Designing a minibinder for the YcgL domain-containing protein DCL19_04555

The target, DCL19_04555 from Gammaproteobacteria: MQCVIYKGKRKPGAYLFVERADDFSRVPTTLMQMMGPMEPVMTLDLASRENLAACDPAEVREQLVGNGYFLQLPPTDYPTR

The starting binder, 79 residues long: GSEKPLSELSEEGRERAVENLLEFFRHQYPDLWRKLKRKGVSPEMMRREFRRALREFKEGGSREDVFEAAMDRFLELAQ

Backbone model:
Amino acid sequence: MQCVIYKGKRKPGAYLFVERADDFSRVPTTLMQMMGPMEPVMTLDLASRENLAACDPAEVREQLVGNGYFLQLPPTDYPTR
Amino acid sequence: GSEKPLSELSEEGRERAVENLLEFFRHQYPDLWRKLKRKGVSPEMMRREFRRALREFKEGGSREDVFEAAMDRFLELAQ
């Protein structure tokens, strides 16, 4: 399963994953407003286990299928150095 | 907004792609990021690794290819 990863210019460190390029139709409007203008980072094959250490690829697939997007927020705790 | 192929990017577009991949790396692999910095590998040096990988894959490669190649280099530097 492929996905396209976007960053939101208004929310540094947050990443939005969608199944198809530019398909934000299932993303809540308030979330799109929070993220601001979207910029693509890359298209990722979720079958590749090497590209995601901060999230579980199986969870990402489940949320993409179920919700139409996956949102990765930056940590709210003390930033690691 | 579809991803432009790497071969179609301007110089500014290539630098923007490098910065986006570096930022993504920092957020996906915070422990490796910190380890590299502790070993004296600066963000500018990491940026140079992404630039090298981008040049390697400019014709027919993907941003995923670039990210994986830079990641291989980071793992070597972290040993």

The site spans target strands carrying K7, Y15, E39 to D45 and Q72, plus neighboring loops, including the stretch from R49 to C55. The binder meets it mainly with helices 1 and 4 and its N-terminal loop. Every structure and binding outcome here is computed rather than measured.

All swaps are in the binder. Each variant is built on and compared with the template, the best design so far, and its swaps are kept only if it becomes the new template.

L21->V, E23->V and H27->W alter helix 1, where L21 grazes target V41 and M42, E23 forms a salt bridge with target K7, and H27 rests on target G13 and Y15. Is this variant at least as good as the template? No, it is predicted to fall far short. V21 packs more closely and W27 reaches target P74, P75, Y78 and P79, but the salt bridge is gone and binder E3 loses contacts. Those losses may outweigh the added packing.

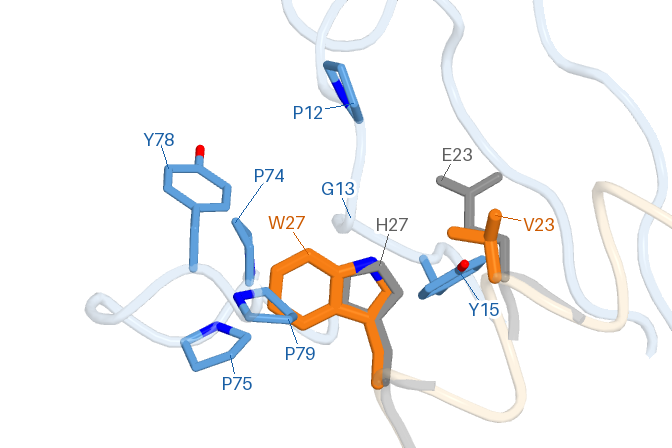
H27->W and E23->V near target Y15 and Y78, with old side chains gray, new ones orange and target residues blue. In every panel, a dashed line is a polar contact in that particular model; a bond that most other predictions lack is treated as absent in the text.

E23->Y replaces the same salt bridge, F24->W enlarges a helix 1 ring lying against target I5, Y15, V41 and M42, and R38->S changes a helix 2 residue with no lasting contact. Would you expect a looser hold? Yes, the modelled hold is far looser. No reliable binding arrangement emerges, so contacts cannot explain why.

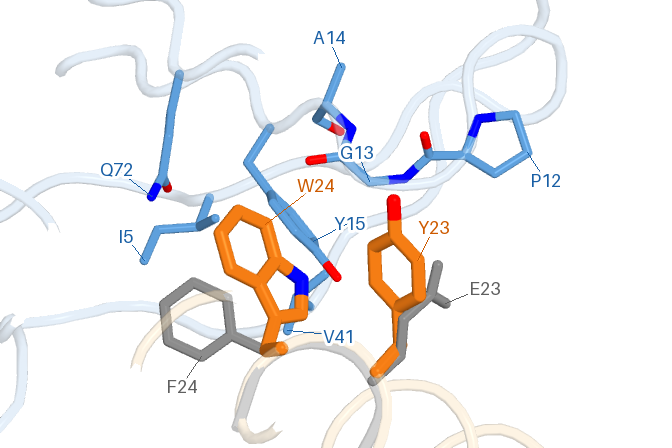
F24->W and E23->Y overlaid on the template's pose, near target I5, Y15 and V41.

In helix 4, E68 only brushes target S48. What is the expected outcome of E68->F? Binding likely improves, and this variant becomes the template. F68 lies against target L44 and R49, probably giving a nonpolar partner to the leucine and to the arginine's hydrocarbon stem.

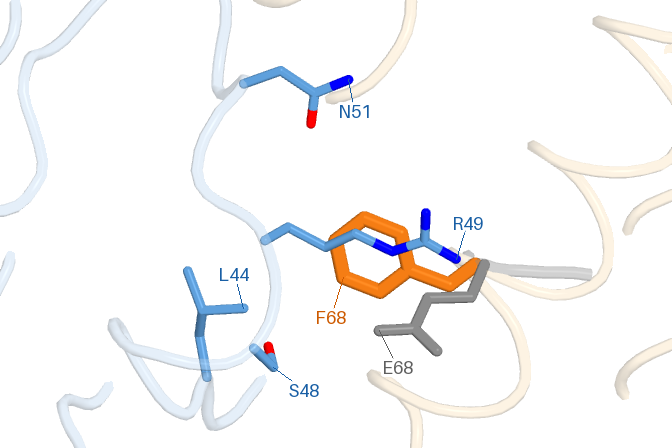
E68->F beside target L44, S48 and R49.

N20->Y replaces a helix 1 residue hydrogen-bonded to target K7 and E39, while F24->W and F67->E change rings touching target M42. True or false: binding changes very little? False; predicted binding deteriorates sharply, with no dependable pose. A charge beside the methionine could be costly, but no swap is isolated.

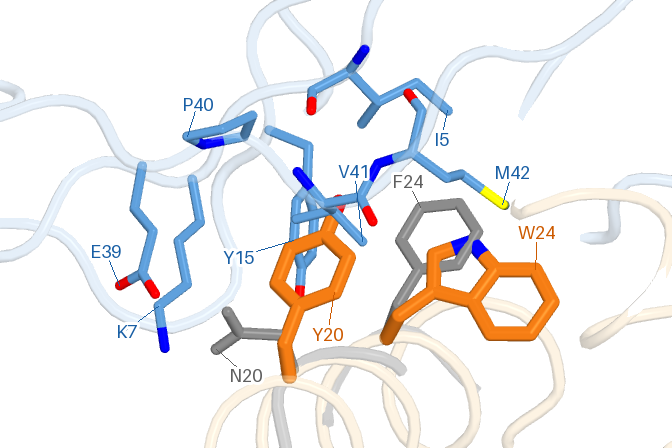
F24->W and N20->Y overlaid on the template's pose, near target K7, Y15 and E39.

L21->E puts an acid where leucine skims target V41 and M42. Does it measure up to the template? No, it is predicted to be far worse and cannot be placed with confidence. A carboxylate probably sheds water here without finding a polar partner, and it may also disturb the binder's own packing.

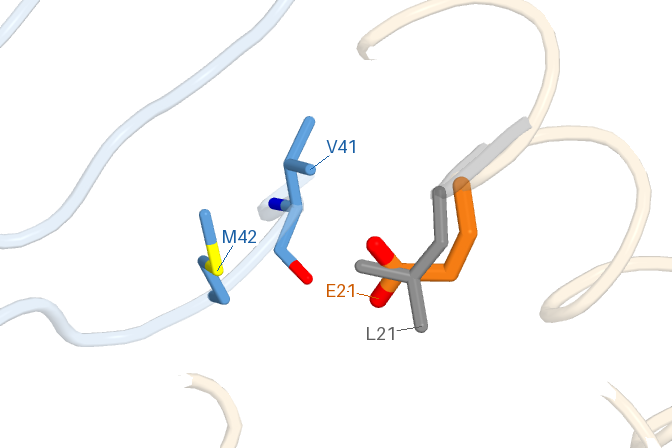
L21->E overlaid on the template's pose, beside target V41 and M42.

F67->A removes the helix 4 ring resting on target M42. Should that loosen the hold? Yes, greatly, in the prediction. Alanine hardly reaches the methionine, and although binder E64 now touches it, the ring's broad nonpolar cover seems hard to replace.

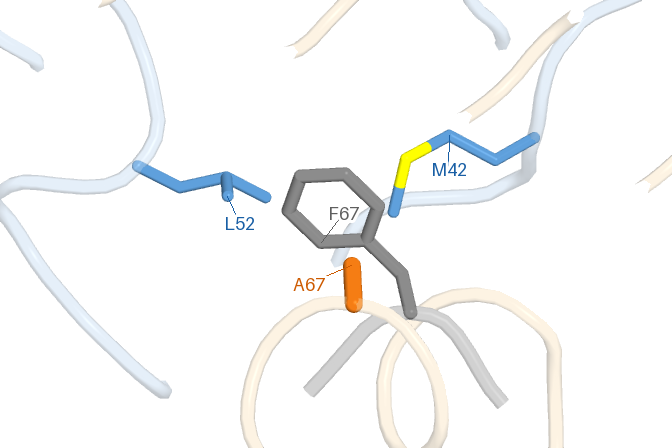
F67->A near target M42 and L52.

Q28, at the end of helix 1, hydrogen-bonds to target Q72. What should Q28->Y do? Binding is likely much impaired. Tyrosine touches target Y15, F17, A54, C55 and Q72, but the hydrogen bond disappears and binder Y29 leaves target A53. The bulk may displace better-fitting interactions.

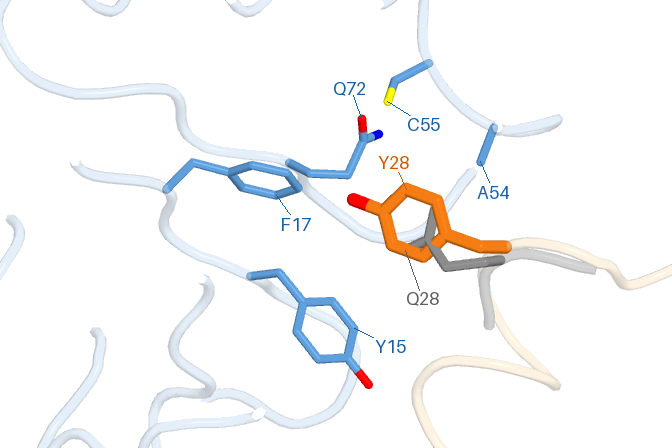
Q28->Y among target Y15, F17, A54 and Q72.

F68->R replaces the ring against target L44 and R49. Is it true that this makes little difference? No, predicted binding deteriorates. R68 finds no stable contact, though binder E64 gains a hydrogen bond to target N51. Like the original glutamate, arginine is probably too polar here, and target R49 may repel it.

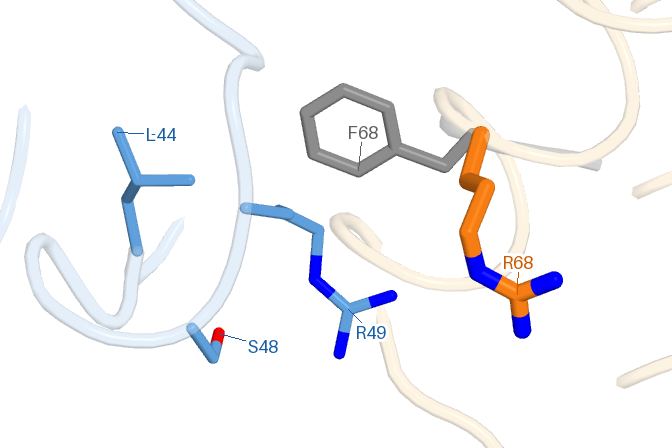
F68->R beside target L44 and R49.

R16->Y replaces a helix 1 arginine that forms a salt bridge with target E39 while sitting near the like charges of target K7 and K9. Can it match the template? No, the prediction puts it far behind. Tyrosine hydrogen-bonds to target E39, but binder N20 loses its own bond there. The charge pair appears to be worth more than relief from the lysines.

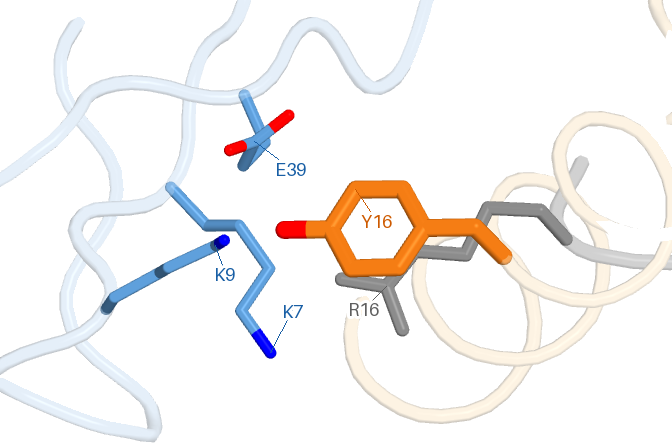
R16->Y among target K7, K9 and E39.

F24->L shrinks the residue that contacts target I5, Y15, V41 and M42. Would the grip weaken? Yes, it is predicted to. Leucine keeps much of the packing but loses target I5 and the backbone hydrogen bond to target Y15. Despite new contacts elsewhere, phenylalanine seems to fill this space better.

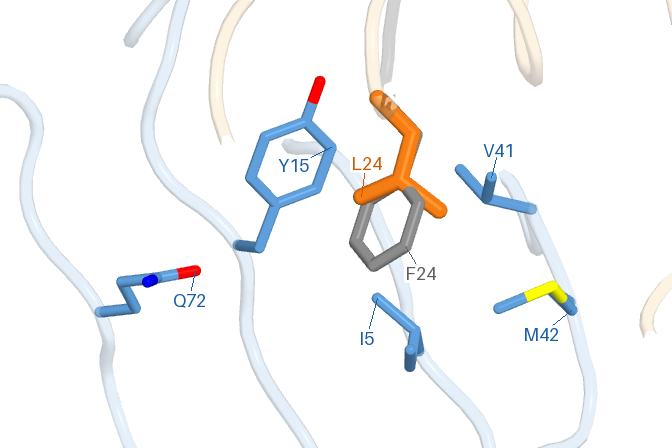
F24->L against target I5, Y15, V41 and M42.

E3->H changes a loop residue that touches target P40 and M42 and hydrogen-bonds to target T43. With it, N20->H and Q28->F replace the partners of target K7, E39 and Q72. What is the forecast? Binding is likely far weaker. H3 merely grazes target P40, H20 bonds to target E39 but no longer K7, and F28 trades its hydrogen bond for packing. The lost polar contacts are a plausible shared cause.

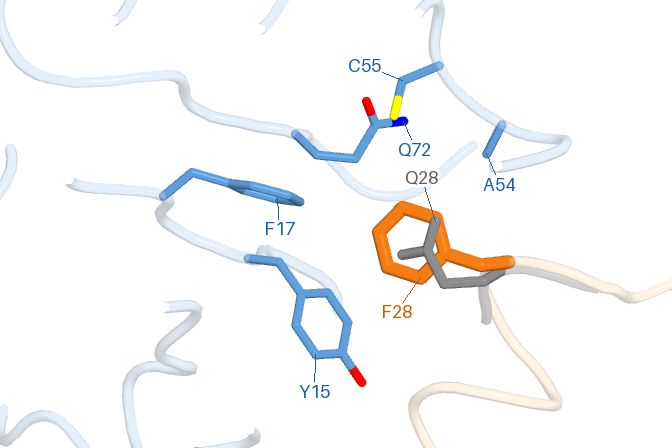
Q28->F among target Y15, F17, A54 and Q72.

N20->R and Q28->H revisit those hydrogen-bonding positions, while E64->N changes a helix 4 residue that touches target L44 and bonds to the backbone of target D45. True or false: binding stays about the same? False; computed binding drops steeply. Without a trustworthy pose, the cause remains open.

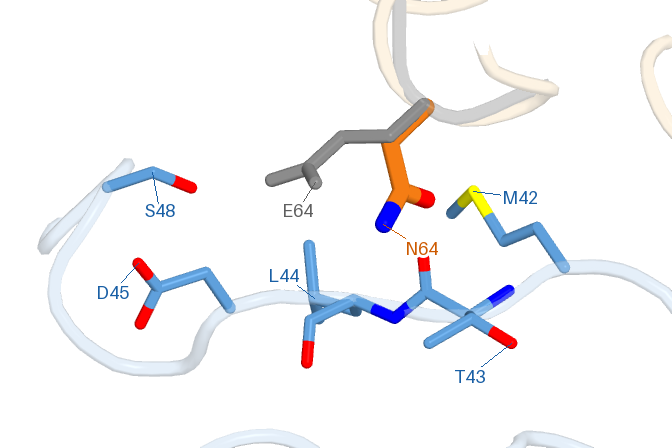
E64->N overlaid on the template's pose, near target L44 and D45.

N20->I, Q28->H and F67->I alter the partners of target K7, E39, Q72 and M42. Does this variant keep up with the template? No, it is predicted to trail badly, with no convincing placement. Isoleucine's side chain cannot make asparagine's hydrogen bonds, though any of these swaps could contribute.

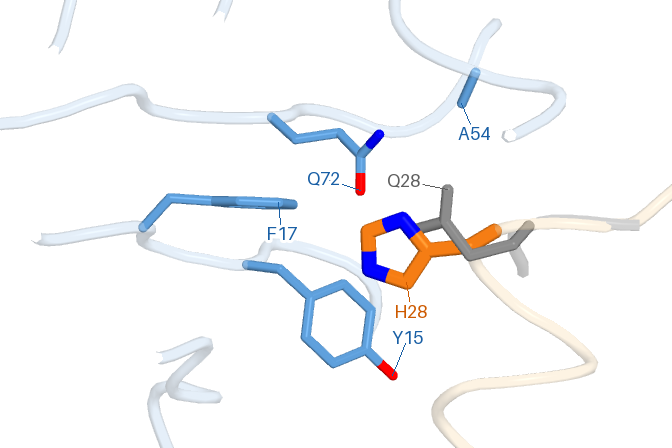
Q28->H overlaid on the template's pose, near target A54 and Q72.

G1->L changes a residue whose backbone bonds to target D22, L21->Y enlarges one skimming target V41 and M42, and R63->L replaces a helix 4 contact with target M42. Would you expect the hold to slacken? Yes, the modelled loss is large. L1 now meets target P40 and L63 still touches target M42, but Y21 adds no packing. Binder E3 loses its packing and a hydrogen bond to target T43, suggesting an unsettled N-terminal loop.

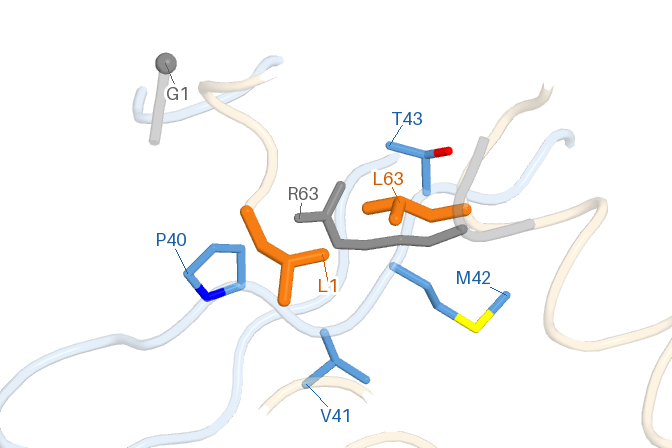
G1->L and R63->L near target P40 to T43, with the template overlaid on the new pose.

R16->Y removes the salt bridge to target E39, while R63->E and F67->V change residues resting on target M42. What outcome is expected? Binding is likely severely impaired, and the pose is uncertain. The earlier single swaps at 16 and 67 suggest that both positions contribute.

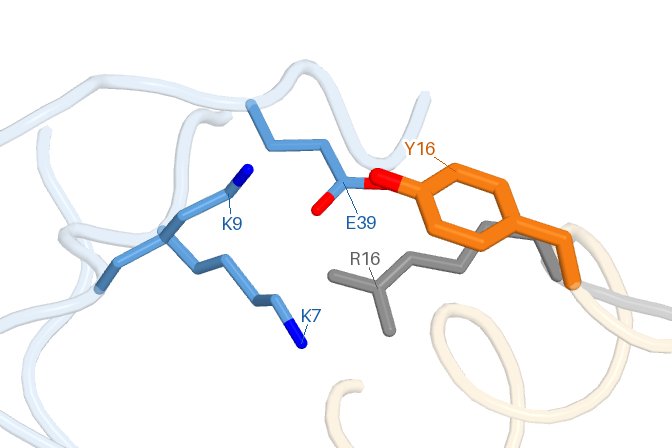
R16->Y overlaid on the template's pose, near target K7, K9 and E39.

G1->S and S2->A change loop residues hydrogen-bonded to target D22, and F74->L changes a helix 4 residue with no regular target contact. True or false: little changes? False; predicted binding improves, and these swaps join F68 in the template. The bonds to target D22 vanish, A2 settles on target P40, and binder L21 packs against target M42, while L74 still makes no lasting contact. Better nonpolar seating may explain the gain, but no single swap can take the credit.

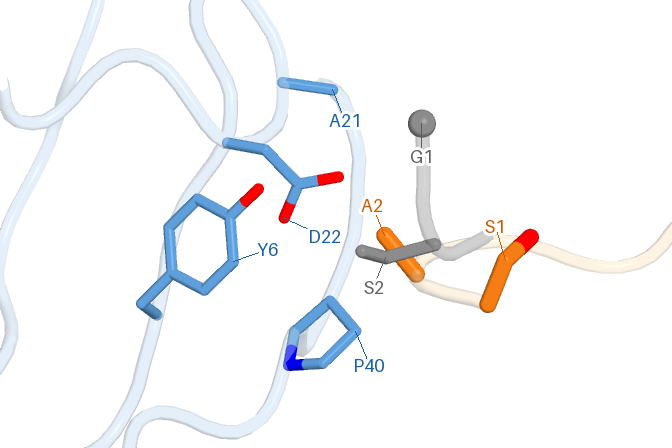
S2->A and G1->S near target D22 and P40.

E23->K reverses the charge paired with target K7. Y29->S shortens a loop residue that touches target A53 and bonds to the backbone of target N51, and W33->Y alters helix 2 where it has no steady partner. Is this at least the template's equal? No, it is predicted to be far poorer, with no reliable pose. Repulsion between the lysines is one possible reason.

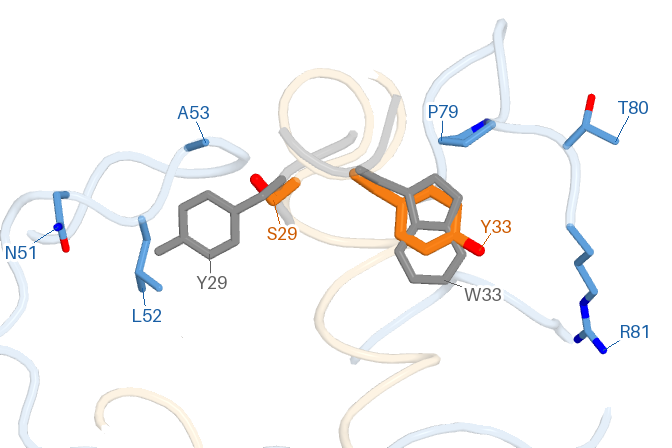
Y29->S and W33->Y overlaid on the template's pose, near target N51, A53 and P79.

H27->A removes the ring on target G13 and Y15, alongside A17->L and W33->F at positions without stable contacts. Should the hold loosen? Yes, by a wide predicted margin. A27 keeps only target Y15, L17 brushes target V41, and binder L21 loses its packing on target M42. Thinner packing along helix 1 may be responsible.

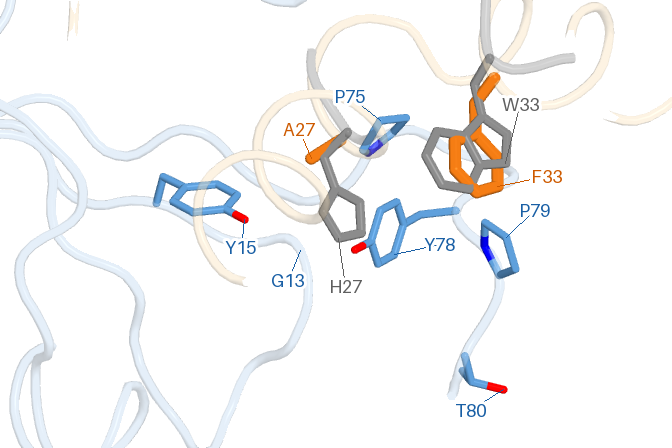
H27->A and W33->F near target G13, Y15 and Y78.

R16->E reverses the charge facing target E39, R26->Q changes a helix 1 residue with no firm contact, and Y29->A trims the partner of target N51 and A53. How should binding fare? It is likely much worse. E16 now confronts a like charge and A29 loses touch with the target, and either could hurt.

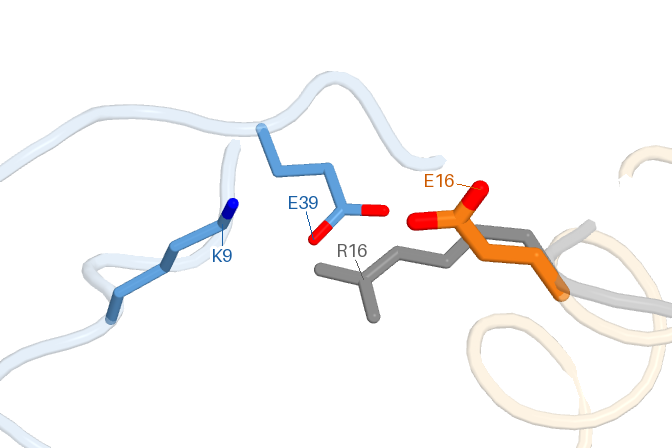
R16->E beside target K9 and E39.

The best design overall carries G1->S, S2->A, E68->F and F74->L, and has a confidently predicted interface: SAEKPLSELSEEGRERAVENLLEFFRHQYPDLWRKLKRKGVSPEMMRREFRRALREFKEGGSREDVFFAAMDRLLELAQ

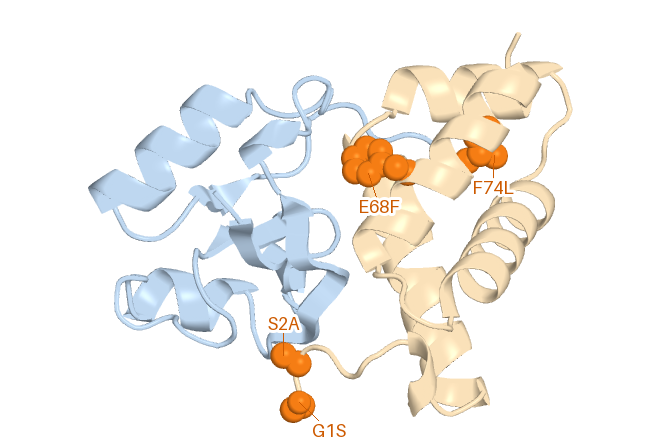
The whole final complex, with the target pale blue, the binder pale orange and side chains that differ from the start as orange spheres.

What does this target want from a binder? The predictions favor nonpolar cover for target I5, Y15, V41, M42 and L44, supplied by phenylalanines at binder positions 24, 67 and 68, with leucine at 21. They also favor a positive R16 facing target E39 and a hydrogen-bonding Q28 facing target Q72. Single swaps support each of these choices.

Evidence from combined swaps is less direct. It favors keeping the binder's polar contacts through E3, N20, E23 and E64, the packing of H27, Y29 and R63, and a small nonpolar A2 by target P40. The predictions argue against charge at binder positions 21 and 68, smaller side chains at 24 and 67, and large aromatic rings that add contact at the cost of a salt bridge or hydrogen bond.